The starting design is a 115-residue nanobody, modelled against the strands and loops of a leucine-rich repeat domain-containing protein from Microcoleaceae. The structures here are computed rather than measured, as is every verdict on whether a change helps binding, hurts it or leaves it alone.

Target sequence: MSSLEPEITKTFTCFADWCLHKDSLSKEAKHTIDLLLEIAGTSDCEEADRILSNRTELDLSSNQITDISGLSPLANLTYLYLEDNQITDISGLSTLTNLTYFNLRYNQITDISGLSPFTNLTYLNLNYNQITDISGLSTLTNLTYLNLRDNQITDIGGLSTLTNLIKLILGNR

Starting nanobody: QVQLQESGGGLVQPGGSLRLSCAASGSIVSIKRMGWYRQPPGKQREWVATISKDEFEAYADSVKGRFAISRDNAKNTVYLQMNDLKPEDTAVYYCNALARGKKSWGQGTQVTVSS

Numbering runs sequentially along each chain, without an antibody numbering scheme.

In the nanobody's CDR1, R33 forms salt bridges with target D59 and E83, hydrogen bonds to S61 and rests against Y81. Its neighbour K32 pairs with target D84 and hydrogen bonds to S62. CDR2 faces the target's tyrosines: D54 hydrogen bonds to Y123, F56 lies against Y101 and Y123, and A58 meets Y79. In CDR3, K103 touches target D59. The framework contributes too, with Y37 bonding to target E57, W47 covering E57 and Y79, and Q44 touching I51.

Each trial mutates the template, the best nanobody so far. Mutations come in pairs, so a verdict belongs to the pair.

## Trial 1: CDR1 and CDR3

Does R33H + K103N improve binding, or is it a liability?

Result: It's a predicted liability. Histidine is shorter than arginine and mostly uncharged, a poor substitute between target D59 and E83, and asparagine removes another positive charge beside D59. Lost attraction is a plausible cause, though the variant has no reliable placement to inspect.

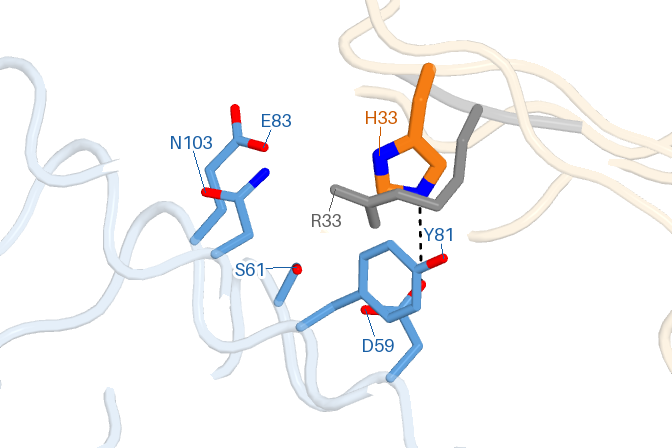
R33H beside target D59, S61, Y81 and E83, with the old side chain gray, the new one orange and target residues blue. Here and below, any dashes link polar atoms that lie close in one sampled model; the text counts only contacts that most of the models share.

## Trial 2: CDR2 and CDR3

Does F56I + A99E make the nanobody a weaker binder?

Result: Yes, it is predicted to be weaker. Isoleucine replaces the flat ring lying against target Y101 and Y123, while glutamate adds charge at a position with no steady target contact. The model cannot place this variant confidently, so poorer packing is only a guess.

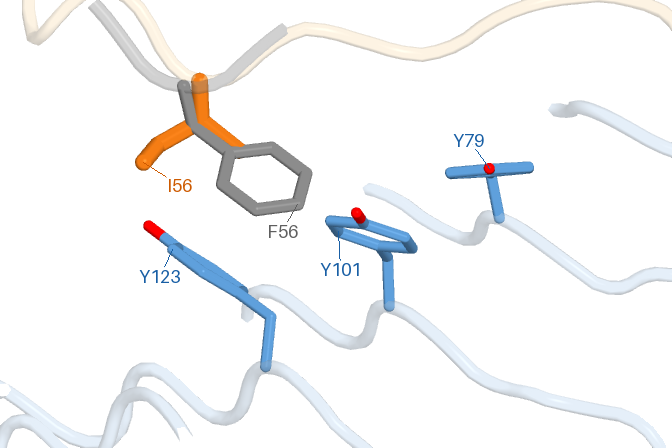
F56I with target Y79, Y101 and Y123.

## Trial 3: Positions 56 and 101

Does F56Y + G101S weaken or strengthen association with the target?

Result: It weakens the predicted association, and the binding position becomes uncertain. Tyrosine keeps the ring but adds a hydroxyl that may not fit among the target's tyrosines. Alternatively, serine may constrain CDR3 where the nanobody's G101 grazes target S61, S62 and N63.

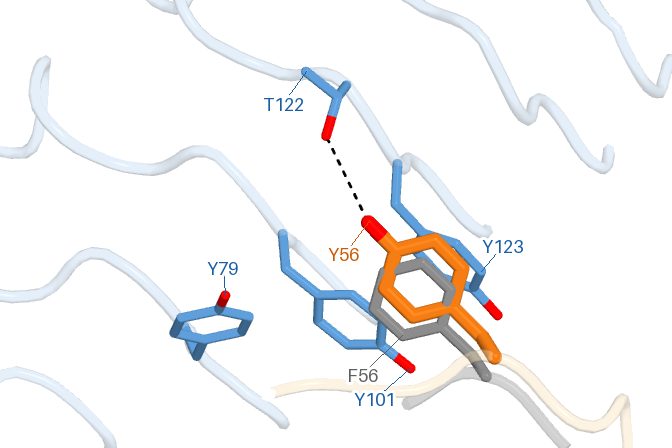
F56Y with target Y79, Y101, T122 and Y123.

## Trial 4: Two lysines

Is K53D + K102S a neutral change as far as binding goes?

Result: No, it's predicted to be beneficial. The nanobody's K53 has no steady partner, whereas D53 forms a salt bridge with target R105. Position 102 makes no lasting contact before or after, so the charge reversal is the likelier explanation. Both mutations enter the template.

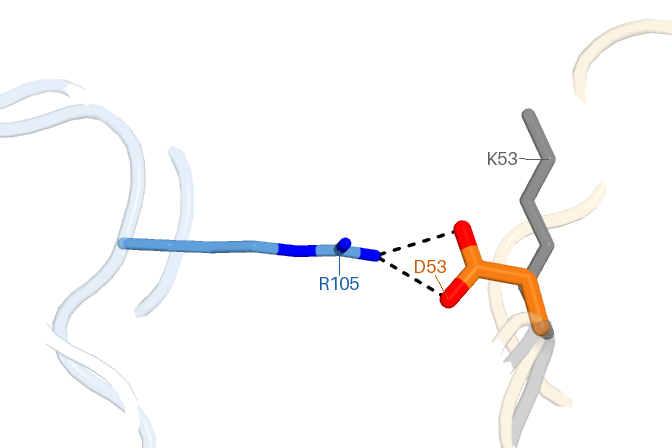
K53D with target R105.

## Trial 5: An arginine and a phenylalanine

Does R33Y + F56V help binding, or hinder it?

Result: It hinders predicted binding badly. Tyrosine cannot reproduce arginine's salt bridges to target D59 and E83, and valine offers less surface to target Y101 and Y123. Either loss could matter, and no dependable model of the complex emerges.

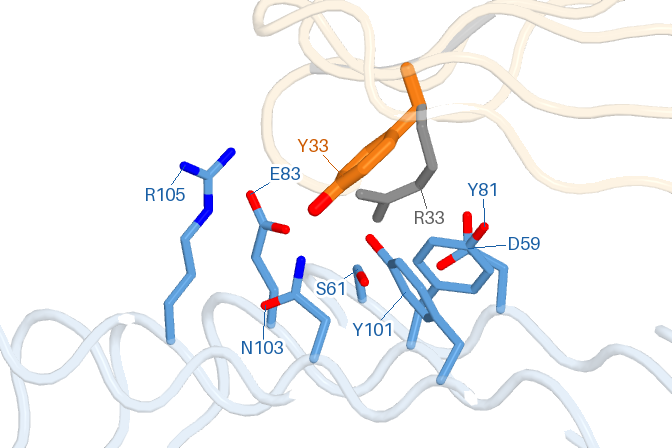
R33Y overlaid on the template's pose, with target D59, S61, Y81 and E83.

## Trial 6: Within CDR1

Does V29A + K32L leave the nanobody a weaker binder?

Result: No, a much stronger one by prediction. The nanobody gives up K32's salt bridge to target D84, and L32 instead nestles against target R105 and Y106. Leucine probably suits the arginine's hydrocarbon stem and the tyrosine ring, without bringing a like charge near R105. Position 29 has no steady contact in either form.

Elsewhere, the nanobody's Q44 gains a hydrogen bond to the backbone of target A40, T50 settles against target Y81, and D54 against target Y145. This suggests the whole interface seats better. Both mutations are carried forward.

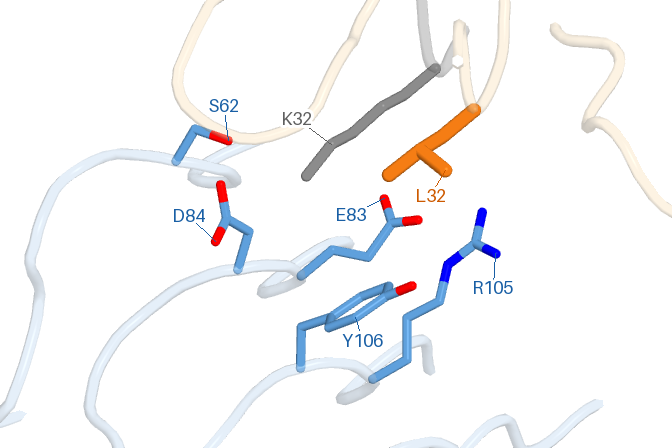
K32L with target S62, E83, D84, R105 and Y106.

## Trial 7: Within CDR2

Does D54G + F56R loosen or tighten the association?

Result: It loosens it in the prediction. Glycine forfeits D54's hydrogen bonds to target Y123 and Y145, and R56 touches target Y123 but no longer Y101. The nanobody's S52 picks up a hydrogen bond to that Y101, apparently too little to compensate.

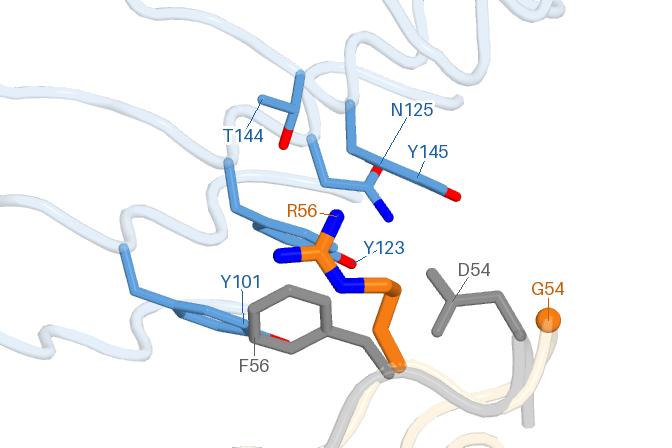
D54G + F56R with target Y101, Y123 and Y145.

## Trial 8: Positions 53 and 58

Is D53I + A58L neutral for binding?

Result: No, it's predicted to be detrimental. I53 only brushes target R105, where aspartate makes a salt bridge. L58 keeps alanine's contact with target Y79 and extends to Y101, but the added hydrophobic contact does not appear to repay the lost charge pair.

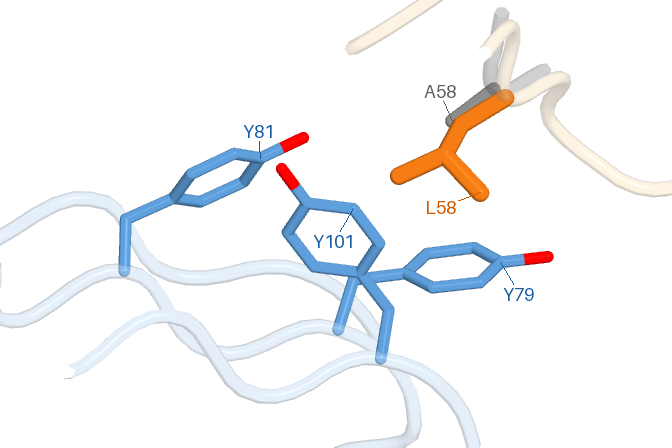
A58L with target Y79, Y81 and Y101.

## Trial 9: An aspartate and an asparagine

Is D54E + N96G an improvement or a liability?

Result: A liability, the model predicts. The longer E54 bonds to target Y145 and N147, giving up Y123, which suggests that reach matters as well as charge. The nanobody's T50 trades packing against target Y81 for a hydrogen bond to it. Neither N96 nor G96 engages the target steadily.

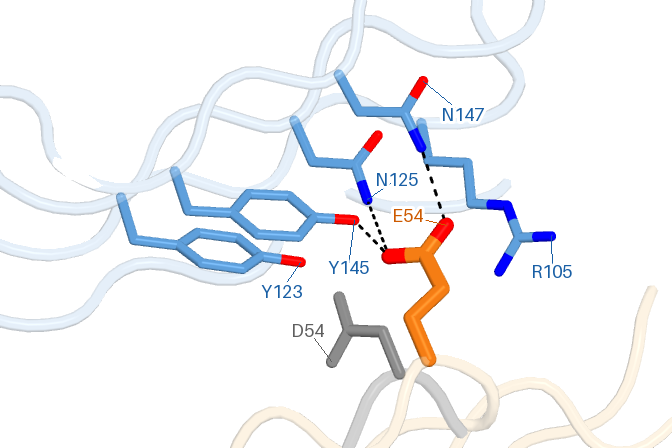
D54E with target Y123, N125, Y145 and N147.

## Trial 10: Two glutamates

Does D54E + R100E make binding weaker?

Result: Yes, far weaker in the prediction. In this template, the nanobody's R100 lies against target D84 and Y106 and forms a salt bridge with D84. E100 scarcely reaches either, plausibly repelled by the aspartate. E54 gains a salt bridge to target R105 and keeps the bond to Y145, but loses Y123.

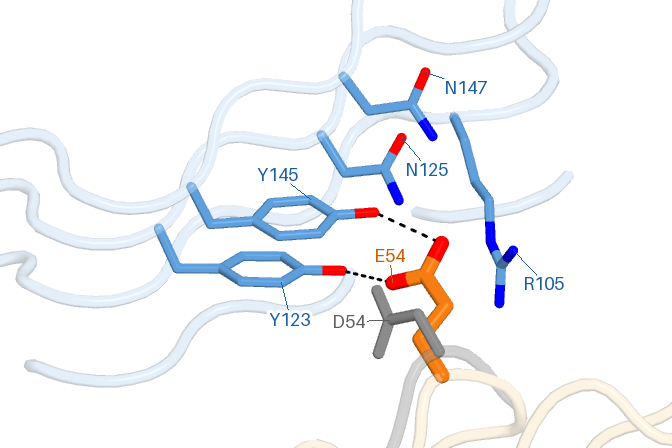
D54E with target R105, Y123 and Y145.

## Trial 11: Positions 33 and 103

Does R33Y + K103T weaken or strengthen the association?

Result: It is predicted to weaken it sharply. The template's K103 forms a salt bridge with target D59 and hydrogen bonds to the backbone of D59 and S61. Replacing both it and R33 removes the positive charges pairing with that aspartate, which may explain why the model finds no convincing way to seat the variant.

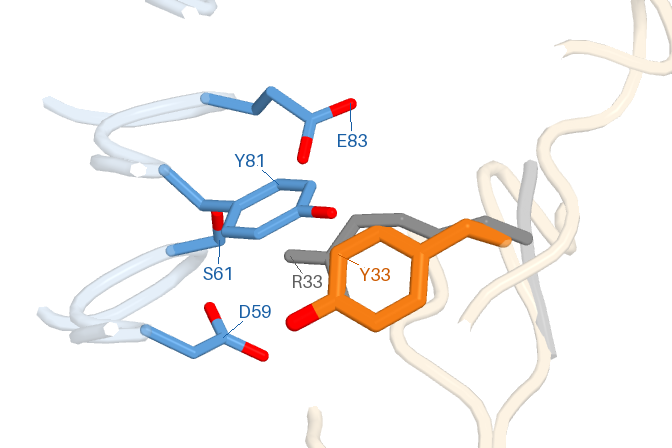
R33Y overlaid on the template's pose, with target D59, S61, Y81 and E83.

## Trial 12: An alanine and a lysine

Is A58V + K103Y a neutral change?

Result: No, the computed effect is detrimental. Y103 still touches target D59 and S61 and hydrogen bonds to D59, but it cannot supply lysine's salt bridge, a likely cost. V58 adds contact with target Y101, while the nanobody's L32 slips off target R105.

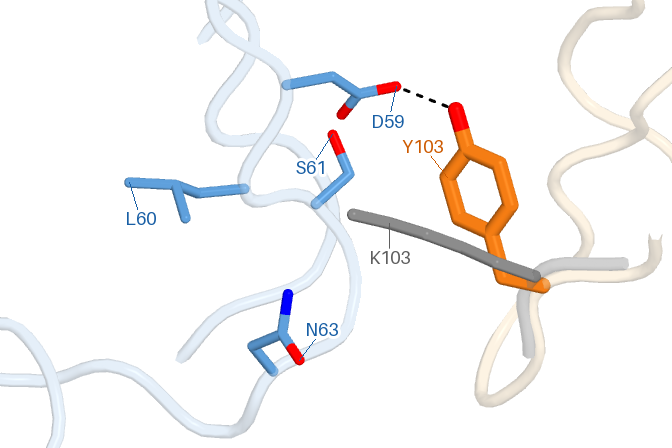
K103Y with target D59, L60, S61 and N63.

## Trial 13: An arginine and a threonine

Does R33S + T50I improve binding, or set it back?

Result: It's a large predicted setback. S33 holds none of arginine's contacts, while I50 rests on target Y81 as threonine does. The nanobody's Y37 and L32 pick up target D59 and E83 respectively, but neither offers a positive charge. The damage seems to spread: L32 leaves target R105, D54 loses its bond to target Y123, and R100 stops packing against target D84.

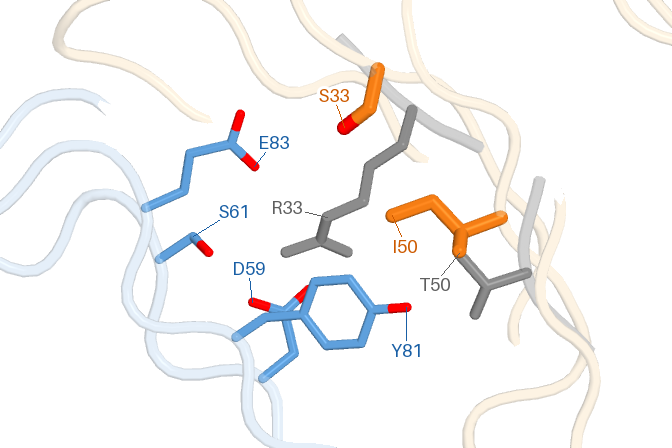
R33S + T50I with target D59, S61, Y81 and E83.

## Trial 14: Positions 32 and 54

Does L32F + D54E make this a weaker binder?

Result: Yes, predicted binding is weaker. F32 keeps target Y106 but exchanges R105 for E83 and D84, acidic neighbours that probably suit its ring less well. E54 again trades target Y123 for N147. The nanobody's Y37 gains a bond to target D59, but T50 loses its packing on target Y81, and L98 on target S61 and E83.

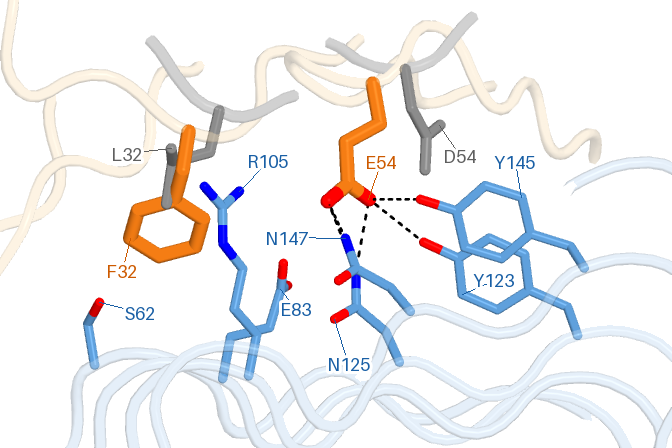
L32F + D54E with target E83, R105, Y123, Y145 and N147.

## Trial 15: Two arginines

Does R33I + R100N loosen or tighten the nanobody's hold?

Result: It greatly loosens the predicted hold. Neither replacement can maintain the arginines' salt bridges to target D59, E83 and D84. That is a likely cause, although the modelled complex is too uncertain to show where the new side chains go.

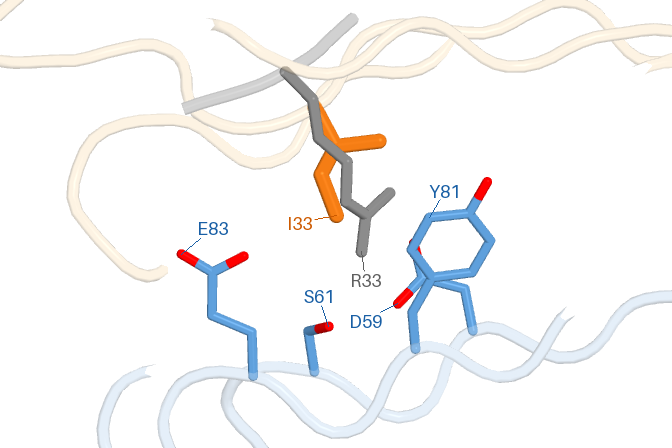
R33I with target D59, S61, Y81 and E83.

## Trial 16: Two glycines

Is R33G + D53G neutral as far as binding goes?

Result: No, it's predicted to be highly detrimental, and no trustworthy arrangement is found. Glycine removes the side chains that pair with target D59 and E83 at one position and R105 at the other. Extra loop flexibility may add to the cost.

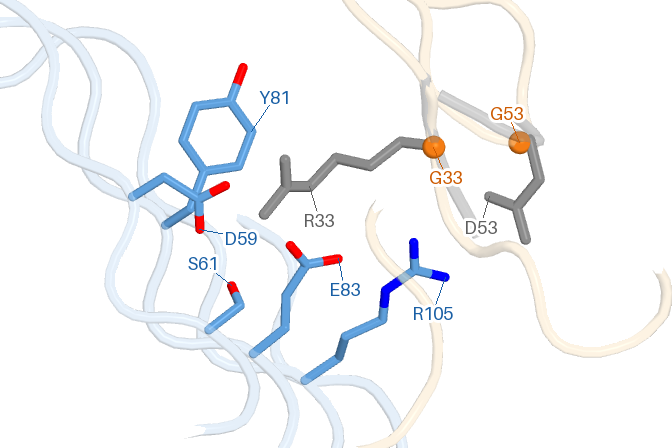
R33G + D53G overlaid on the template's pose, with target D59, E83 and R105.

## Trial 17: Positions 58 and 103

Does A58Y + K103V improve binding, or is it a liability?

Result: It's a major predicted liability. V103 only skims target S61, losing lysine's salt bridge and backbone bonds. Y58 leaves target Y79 for Y101 and Y123, and its bulk may shift the nanobody. F56 gains contact with target Y145, but L32, T50 and D54 let go of target R105, Y81 and Y123 respectively.

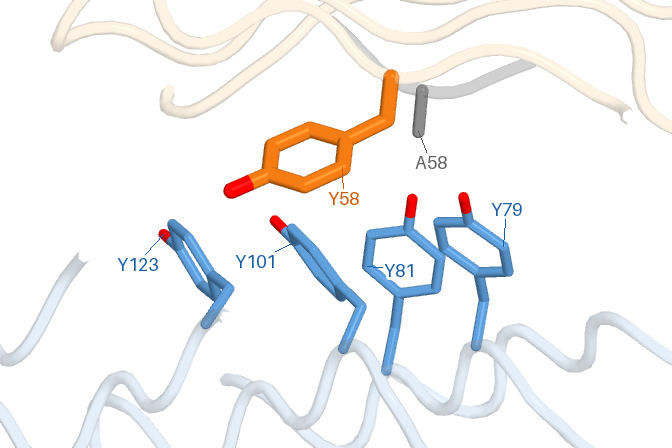
A58Y with target Y79, Y81, Y101 and Y123.

## What this target wants

The best design overall comes from trial 6 and carries V29A + K32L + K53D + K102S. It is predicted to bind far better than the start, with moderate confidence in the modelled interface.

Final nanobody: QVQLQESGGGLVQPGGSLRLSCAASGSIASILRMGWYRQPPGKQREWVATISDDEFEAYADSVKGRFAISRDNAKNTVYLQMNDLKPEDTAVYYCNALARGSKSWGQGTQVTVSS

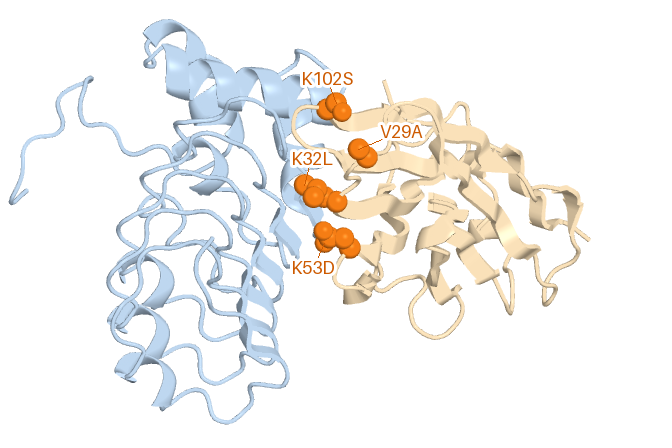
The final complex, with the target pale blue, the nanobody pale orange and side chains that differ from the start as orange spheres.

The predictions favor long, positive side chains facing the target's acidic patch: R33 for target D59 and E83, K103 for target D59, and R100 for target D84. Every variant that replaces one of them fares worse, though always alongside another mutation. Around target R105, they favor aspartate at nanobody position 53 for a salt bridge and leucine at 32 for packing that extends to target Y106.

Along the target's tyrosines, fit seems to matter. The preferred nanobody has a short acid at 54 for target Y123 and Y145, phenylalanine at 56 for target Y101 and Y123, and a small alanine at 58 beside target Y79. Its Y37, Q44, W47, T50, L98 and G101 supply supporting contacts, mostly untested here.

The predictions argue against stripping out the paired charges, lengthening the acid at 54, or adding bulk at 32 or 58. Extra contacts with the target do not rescue a variant that gives up its well-matched ones.